Biochemist: The target is a condensation domain-containing protein from an unclassified Streptomyces.

Target sequence: MTETRAPVFGLVTPEDWYRIPLLPQERREASVAALIKRQFAGVDDQPVLKRKAEEQLLGAAEAGVEQGGVVLYLSFLEAAGIPLSASLLVTRLQRAFDSLDAVVALAGSGEVEPVRLPAAGPAARLRRTERPKQSRKLGTEFDDTIVEYFVPVPDREEVLHLTFSTPLEPIADAMVQLFDAVAGTLRWHQPTEGSAQ

Starting nanobody sequence: QVQLQESGGGLVQAGDSLRLSCAASGRTSSIYNMGWFRQAPGKEREFVAASGGNARYADSVKGRFTISRNNAKNTVYLQMNSLKPEDTAVYYCVALVREVNYREGSVELTDYWGQGTQVTVSS

Computed backbone of the complex, before any changes:
Amino acid sequence: MTETRAPVFGLVTPEDWYRIPLLPQERREASVAALIKRQFAGVDDQPVLKRKAEEQLLGAAEAGVEQGGVVLYLSFLEAAGIPLSASLLVTRLQRAFDSLDAVVALAGSGEVEPVRLPAAGPAARLRRTERPKQSRKLGTEFDDTIVEYFVPVPDREEVLHLTFSTPLEPIADAMVQLFDAVAGTLRWHQPTEGSAQ
Amino acid sequence: QVQLQESGGGLVQAGDSLRLSCAASGRTSSIYNMGWFRQAPGKEREFVAASGGNARYADSVKGRFTISRNNAKNTVYLQMNSLKPEDTAVYYCVALVREVNYREGSVELTDYWGQGTQVTVSS
Repeated sequence: MTETRAPVFGLVTPEDWYRIPLLPQERREASVAALIKRQFAGVDDQPVLKRKAEEQLLGAAEAGVEQGGVVLYLSFLEAAGIPLSASLLVTRLQRAFDSLDAVVALAGSGEVEPVRLPAAGPAARLRRTERPKQSRKLGTEFDDTIVEYFVPVPDREEVLHLTFSTPLEPIADAMVQLFDAVAGTLRWHQPTEGSAQ
Repeated sequence: QVQLQESGGGLVQAGDSLRLSCAASGRTSSIYNMGWFRQAPGKEREFVAASGGNARYADSVKGRFTISRNNAKNTVYLQMNSLKPEDTAVYYCVALVREVNYREGSVELTDYWGQGTQVTVSS
């Protein structure tokens, strides 16, 4: 059996979520530029604000790369220029570990529960809160609500890791229901070329 | 690589307390998190506690056990109060190491385990 190609996965996300492939760098930068062009459509003569927003989005995408992500999804509150409403980082975890229970227990810092995703199969889920990285700002920010899924990849030594986040603490339960719905759409596709012999 | 050394186990009576320690050495800068598992005779290894911003505990030990960590010394502690005979087990320290492969867009996770320390609680 050869493992020269990873399984392809599919997710169904809301139409207003933007998908940013994190690799290679050229695709990442092009995707951010396209997002900025879309977000500033009809906002003429704001070149400083546009560049600042682009720098912030590139920074977020780079942070995703530093965490080993393959794709980042972002959702914005469009009215009044309010910031990010949600994010999803997708990461491929290579299985160099002996115990998945140890990985889930030590990688997360929230309540862990076993779940079964309708198409993707058994998984581990946790929900936690986290002070934002900018939390050094005193007294002015809500905690982020984080939902994580660890989904073993069939017939491979990999785990797909989904990290959902929202800063919208007052509606966190509703956002978590949305995150769970998105995770529930996860499914595997097998490459048809290079089938194991 | 990471090496883990547990200490503080022993024989105690029900209701007693013990404090376990686990010191990490080697490439400790890549340690992502640390925690404790245990294995009673004839049973599978089970989670006990994990450190972090919000420490986590198995239901069977909540309110009795407390995990703490000294990051400067790469040492994790397990304070075990109100010990019961069912807490009798070999206690293992576990460290999770996280390495990112930027080229492939993947993360390699490795769990390192100590040799274990015996805790025996007599009635």

Structural biologist: All structures and outcomes here are computed predictions, with no experiments behind them.

Biochemist: The first trial is Glu108Lys in the binder's CDR3, where the glutamate rests against target Ala96. What happens?

Structural biologist: It gives a predicted gain and becomes the baseline. Lysine keeps the Ala96 contact, so packing doesn't explain it; a positive charge may better suit a region containing target Asp98.

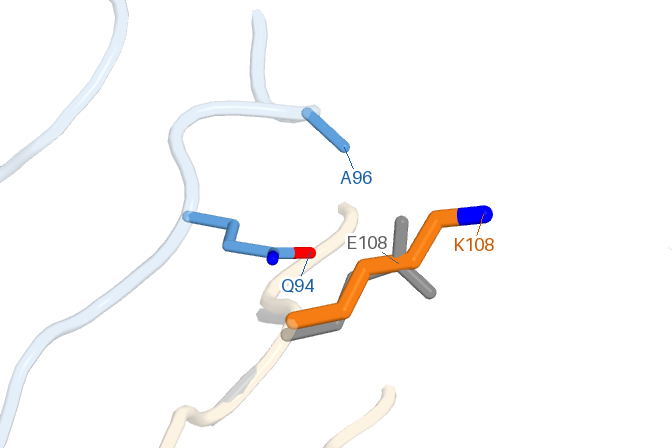
Glu108Lys beside target Gln94 and Ala96, with the old side chain gray, the new one orange and target residues blue. Only one of the repeated predictions is pictured each time, with dashes for its possible hydrogen bonds; some don't hold up in repeat predictions, and the text doesn't count them.

Biochemist: CDR3's Gly105 grazes target Leu23, Gly68, Gly69, Val70 and Arg92. What about Gly105Leu?

Structural biologist: That is predicted to be damaging, so glycine stays. Leucine settles against target Leu23 and Val70, but the loop may need glycine's small size or backbone freedom.

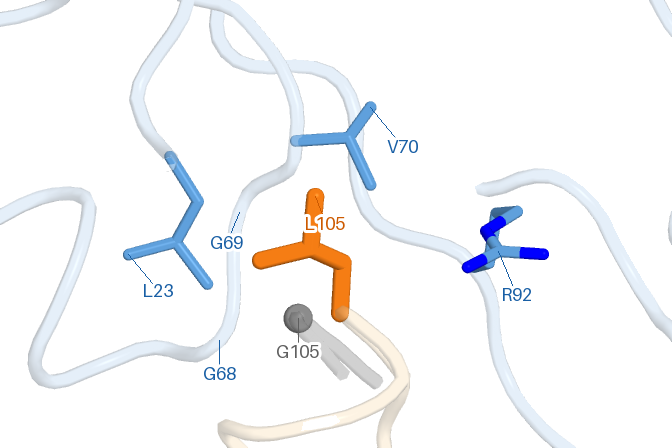
Gly105Leu with target Leu23, Val70 and Arg92.

Biochemist: And Tyr102Phe, where the CDR3 tyrosine meets Val65 and Glu66 on a target helix?

Structural biologist: A predicted loss, and the baseline stands. Phenylalanine lacks the hydroxyl but touches both residues, so the contacts offer no explanation.

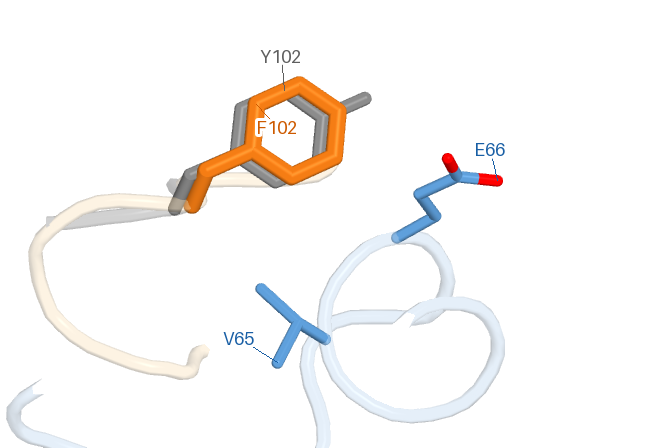
Tyr102Phe beside target Val65 and Glu66.

Biochemist: In CDR2, Ala50 lightly brushes target Ala105 and Leu106. How does Ala50Leu fare?

Structural biologist: The predicted loss is large, and the edit is dropped. Leucine only skims those residues and target Gly108. The binder shifts, its Tyr32 leaving target Ala107 and its Asn33 leaving Leu106, which suggests the bulk doesn't fit.

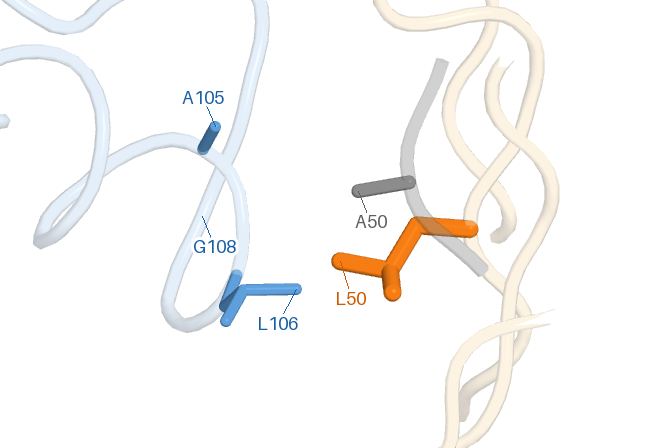
Ala50Leu with target Ala105, Leu106 and Gly108.

Biochemist: CDR1's Asn33 lies against target Leu106 and hydrogen-bonds to its backbone. What does Asn33Thr do?

Structural biologist: It is predicted to be damaging and isn't kept. Threonine retains the packing without the bond, perhaps being too short. Binder Arg56 bonds to that backbone instead, while it and framework Phe37 lose some packing.

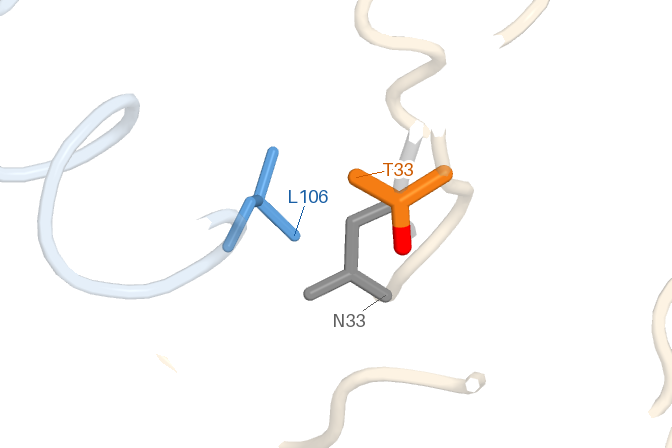
Asn33Thr beside target Leu106.

Biochemist: What about Asn54Tyr, at a CDR2 position with no stable target contact?

Structural biologist: This edit is predicted to be advantageous and joins Lys108 in the baseline. Tyrosine reaches target Gly110, whose exposed backbone plausibly gives the ring a surface to lie on.

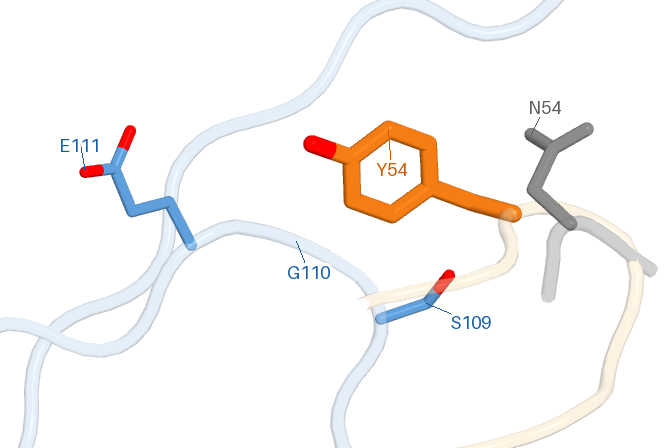
Asn54Tyr with target Ser109, Gly110 and Glu111.

Biochemist: On this baseline, binder Ala50 still grazes target Ala105 and Leu106. What does Ala50Leu do here?

Structural biologist: It brings a large predicted loss, so alanine remains. Leucine now presses on target Leu106, but binder Asn33 loses its packing there, Phe37 leaves target Asp101, and Arg56 loses its bond to target Ala105. Crowding is the likely cause.

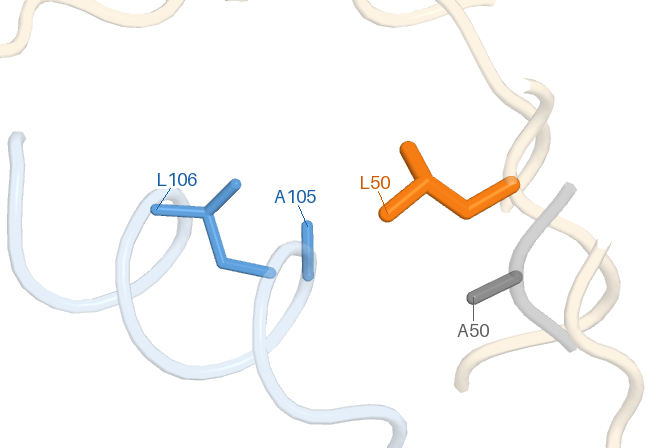
Ala50Leu beside target Ala105 and Leu106.

Biochemist: CDR1's Tyr32 sits against target Ala107. How about Tyr32Phe?

Structural biologist: It is predicted to be tolerated, leaving the baseline as it is. Phenylalanine keeps that contact, so the hydroxyl seems dispensable.

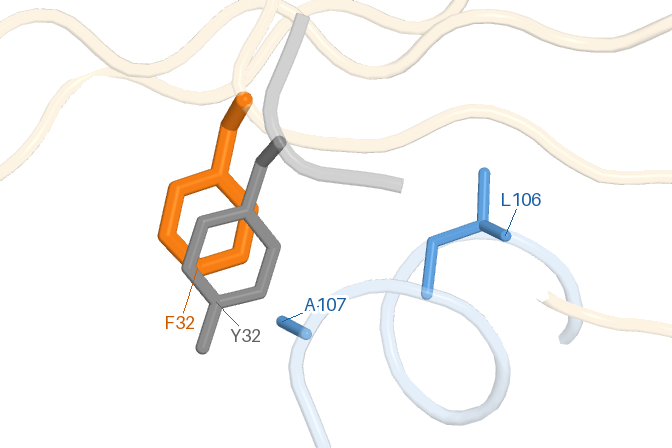
Tyr32Phe with target Leu106 and Ala107.

Biochemist: Next come Asn33Gly and Leu109Tyr together. Binder Asn33 bonds to target Leu106; CDR3's Leu109 touches target Leu93 and Val103, with backbone bonds to Gln94, Ala96 and Phe97. The result?

Structural biologist: A predicted loss, so neither is kept. Glycine gives up the bond and hardly reaches Leu106. Tyrosine adds target Ala107 to its packing but retains only the Phe97 backbone bond. Either edit could be responsible.

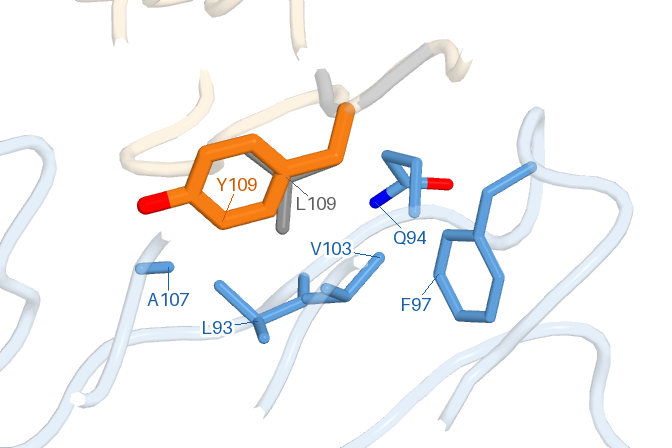
Leu109Tyr among target Leu93, Phe97, Val103 and Ala107.

Biochemist: What about Leu96Phe with Ser106Gln, both in CDR3? The leucine contacts target Val103, Leu106 and Ala107, and the serine target Arg92 and Gln94.

Structural biologist: The pair is predicted to be severely damaging and is discarded. Glutamine keeps Arg92 and bonds to target Glu158, but phenylalanine holds only Leu106, and binder Leu109 loses target Val103. The ring may fit the helix poorly, though its effect isn't isolated.

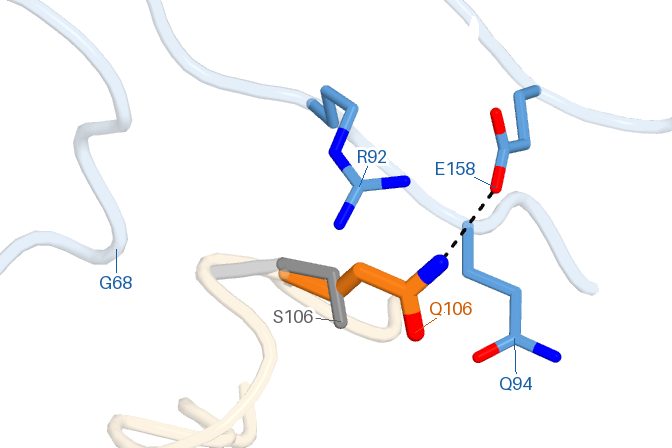
Ser106Gln with target Arg92, Gln94 and Glu158.

Biochemist: And Gly105Arg, at the binder glycine that skims target Leu23, Arg92 and Gly68 through Val70?

Structural biologist: That yields a predicted loss, and the baseline holds. Arginine makes a backbone hydrogen bond to target Arg92, while binder Val100 moves from target Gln67 to Gly68. The loop may be adjusting to make room.

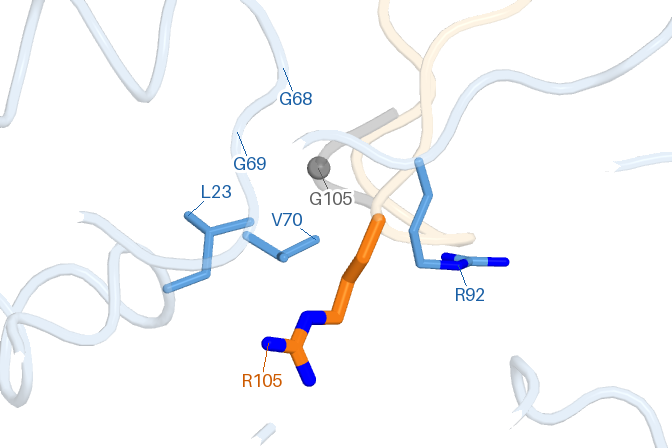
Gly105Arg near target Leu23, Gly68 and Arg92.

Biochemist: Now Leu96Phe comes with Ser106Gly. The binder leucine starts on target Val103, Leu106 and Ala107, the serine on Arg92 and Gln94. What follows?

Structural biologist: A large predicted loss; neither carries forward. Phenylalanine touches target Ala102 and Leu106, glycine trades its packing for a backbone bond to target Gly68, and binder Val94 loses Leu106. Both pairings cast suspicion on Leu96Phe, but neither tests it alone.

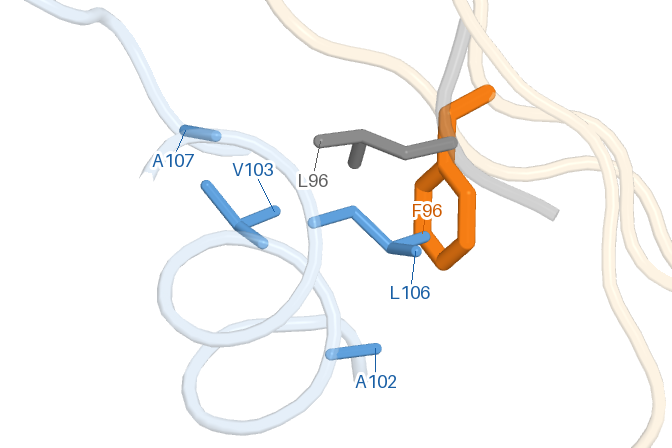
Leu96Phe with target Ala102, Val103, Leu106 and Ala107.

Biochemist: How does Gly105Glu fare, replacing the binder glycine lying loosely by target Leu23, Arg92 and Gly68 through Val70?

Structural biologist: It is predicted to be damaging and is set aside. Glutamate touches Leu23 and makes a backbone bond to Arg92, but binder Tyr102 leaves target Glu66, and Leu109 loses its bond with target Phe97. Hydrophobic, positive and negative replacements all lose, pointing to size or backbone geometry.

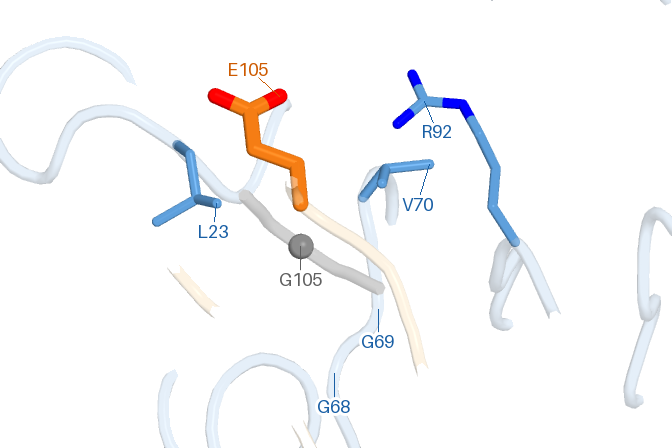
Gly105Glu near target Leu23, Val70 and Arg92.

Biochemist: What of Ser106Tyr with Asp111Leu in CDR3? The serine meets target Arg92 and Gln94. The aspartate touches target Phe97 and the similarly charged Asp98, bonding to the backbones of Asp98 and Ser99.

Structural biologist: Together they produce a predicted gain, and both enter the baseline. Tyrosine keeps serine's partners, while leucine covers target Phe97, Ser99, Ala102 and Val103. Binder Trp113 gains a bond to Asp98, though Phe37 and Leu96 shed some packing. Exchanging charge repulsion for hydrophobic contact may help, but the credit can't be divided.

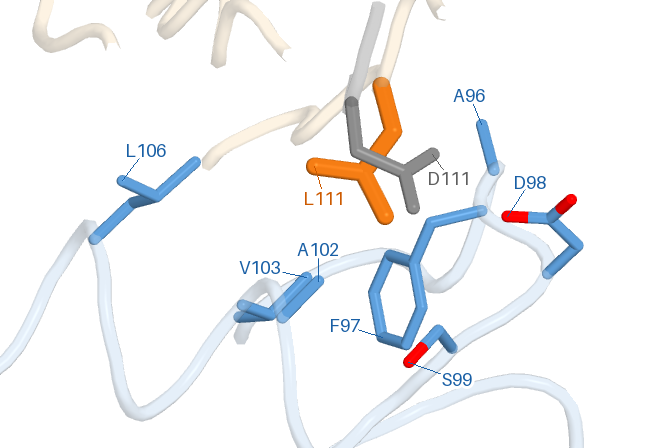
Asp111Leu among target Phe97, Asp98, Ser99, Ala102 and Val103.

Biochemist: CDR2's Gly53 has no lasting target contact. What does Gly53Ser change?

Structural biologist: It is predicted to be neutral and isn't adopted. Serine doesn't engage the target either, which probably explains that.

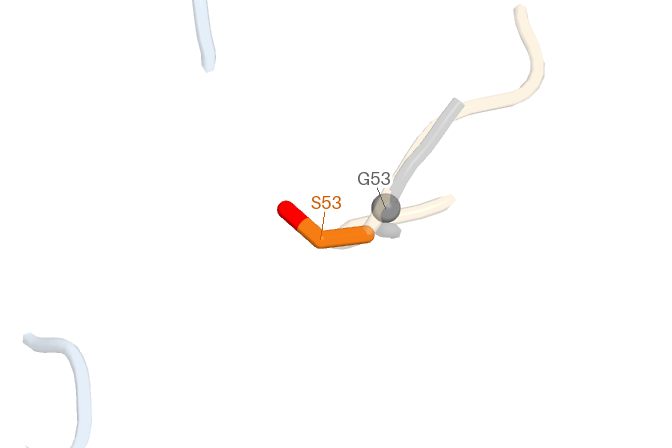
Gly53Ser, with no target residue close enough to draw.

Biochemist: And Tyr32Thr, where the binder's tyrosine now just brushes target Leu106 and Ala107?

Structural biologist: Tyrosine stays, because the edit causes a predicted loss. Threonine makes no stable contact, and packing rearranges, with binder Leu111 leaving target Ser99 and Ala102. Since phenylalanine is tolerated, a ring here may help seat the binder.

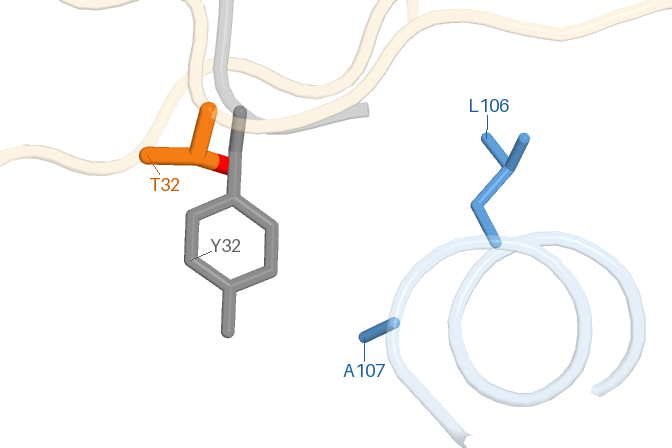
Tyr32Thr near target Leu106 and Ala107.

Biochemist: How about Val97Asp with Tyr102Ile in CDR3? The valine has no regular partner, and the tyrosine touches target Val65 and Glu66.

Structural biologist: The pair is predicted to be tolerated, without replacing the baseline. Aspartate finds no partner, and isoleucine keeps only Val65. The contacts don't explain why this is tolerated when Tyr102Phe isn't.

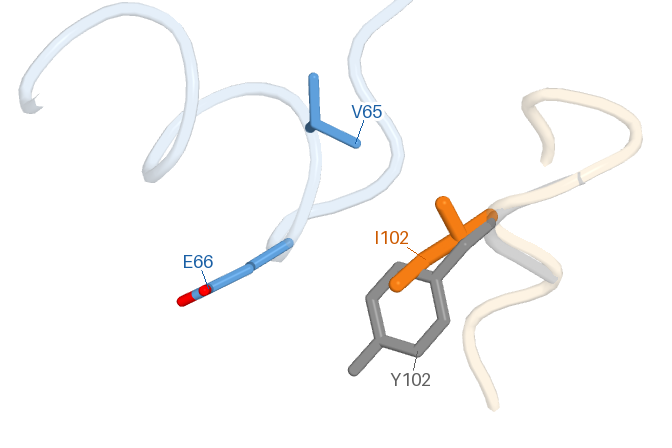
Tyr102Ile beside target Val65 and Glu66.

Biochemist: And Val97Asp alone, at that unengaged binder position?

Structural biologist: There is no clear predicted gain or loss, so valine stays. Aspartate also makes no stable target contact, so its charge probably matters little.

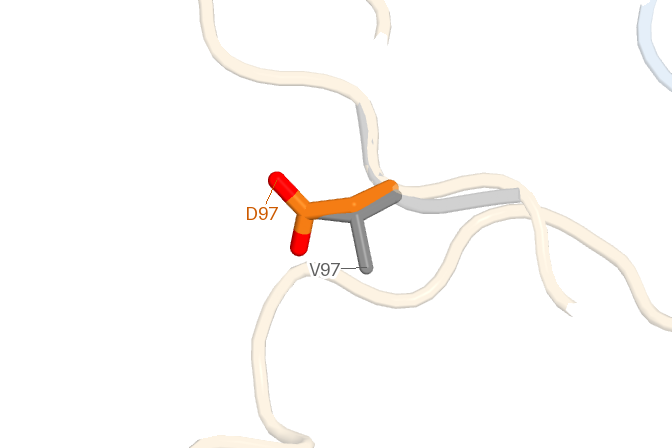
Val97Asp, with no target residue near enough to show.

Biochemist: Which design is best overall?

Structural biologist: The one carrying Asn54Tyr, Ser106Tyr, Glu108Lys and Asp111Leu, a large predicted gain over the start, with a confidently modelled interface.

Its sequence: QVQLQESGGGLVQAGDSLRLSCAASGRTSSIYNMGWFRQAPGKEREFVAASGGYARYADSVKGRFTISRNNAKNTVYLQMNSLKPEDTAVYYCVALVREVNYREGYVKLTLYWGQGTQVTVSS

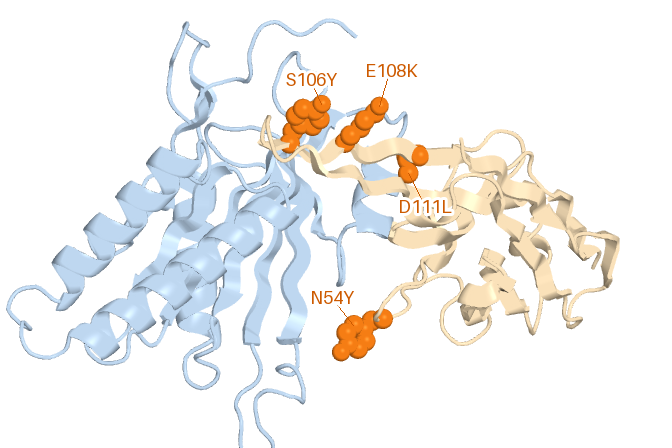
The final complex, with the target pale blue, the binder pale orange and side chains that differ from the start as orange spheres.

Biochemist: So what does this target want from a binder?

Structural biologist: The predictions favor CDR3 backbone pairing with target Arg92, Gln94 and Ala96, through binder Val107 and Leu109, whose hydrophobic side chains cover target Leu93. The target helix around Leu106 suits aliphatic side chains at binder positions 94, 96 and 111, framework rings at 37, 47 and 113, and hydrogen bonds to its backbone from binder Asn33 and Arg56.

They also favor a binder with a ring at 32, lysine at 108 and tyrosine at 54, although that tyrosine's contact doesn't persist in the final model. Binder Tyr106 and Leu111 are supported only as a pair. They argue against bulk at binder Ala50 or Gly105, against Asn33Thr and Tyr102Phe, and, less certainly, against rings at 96 or 109. An added contact seems worth little here if it unseats the neighboring ones.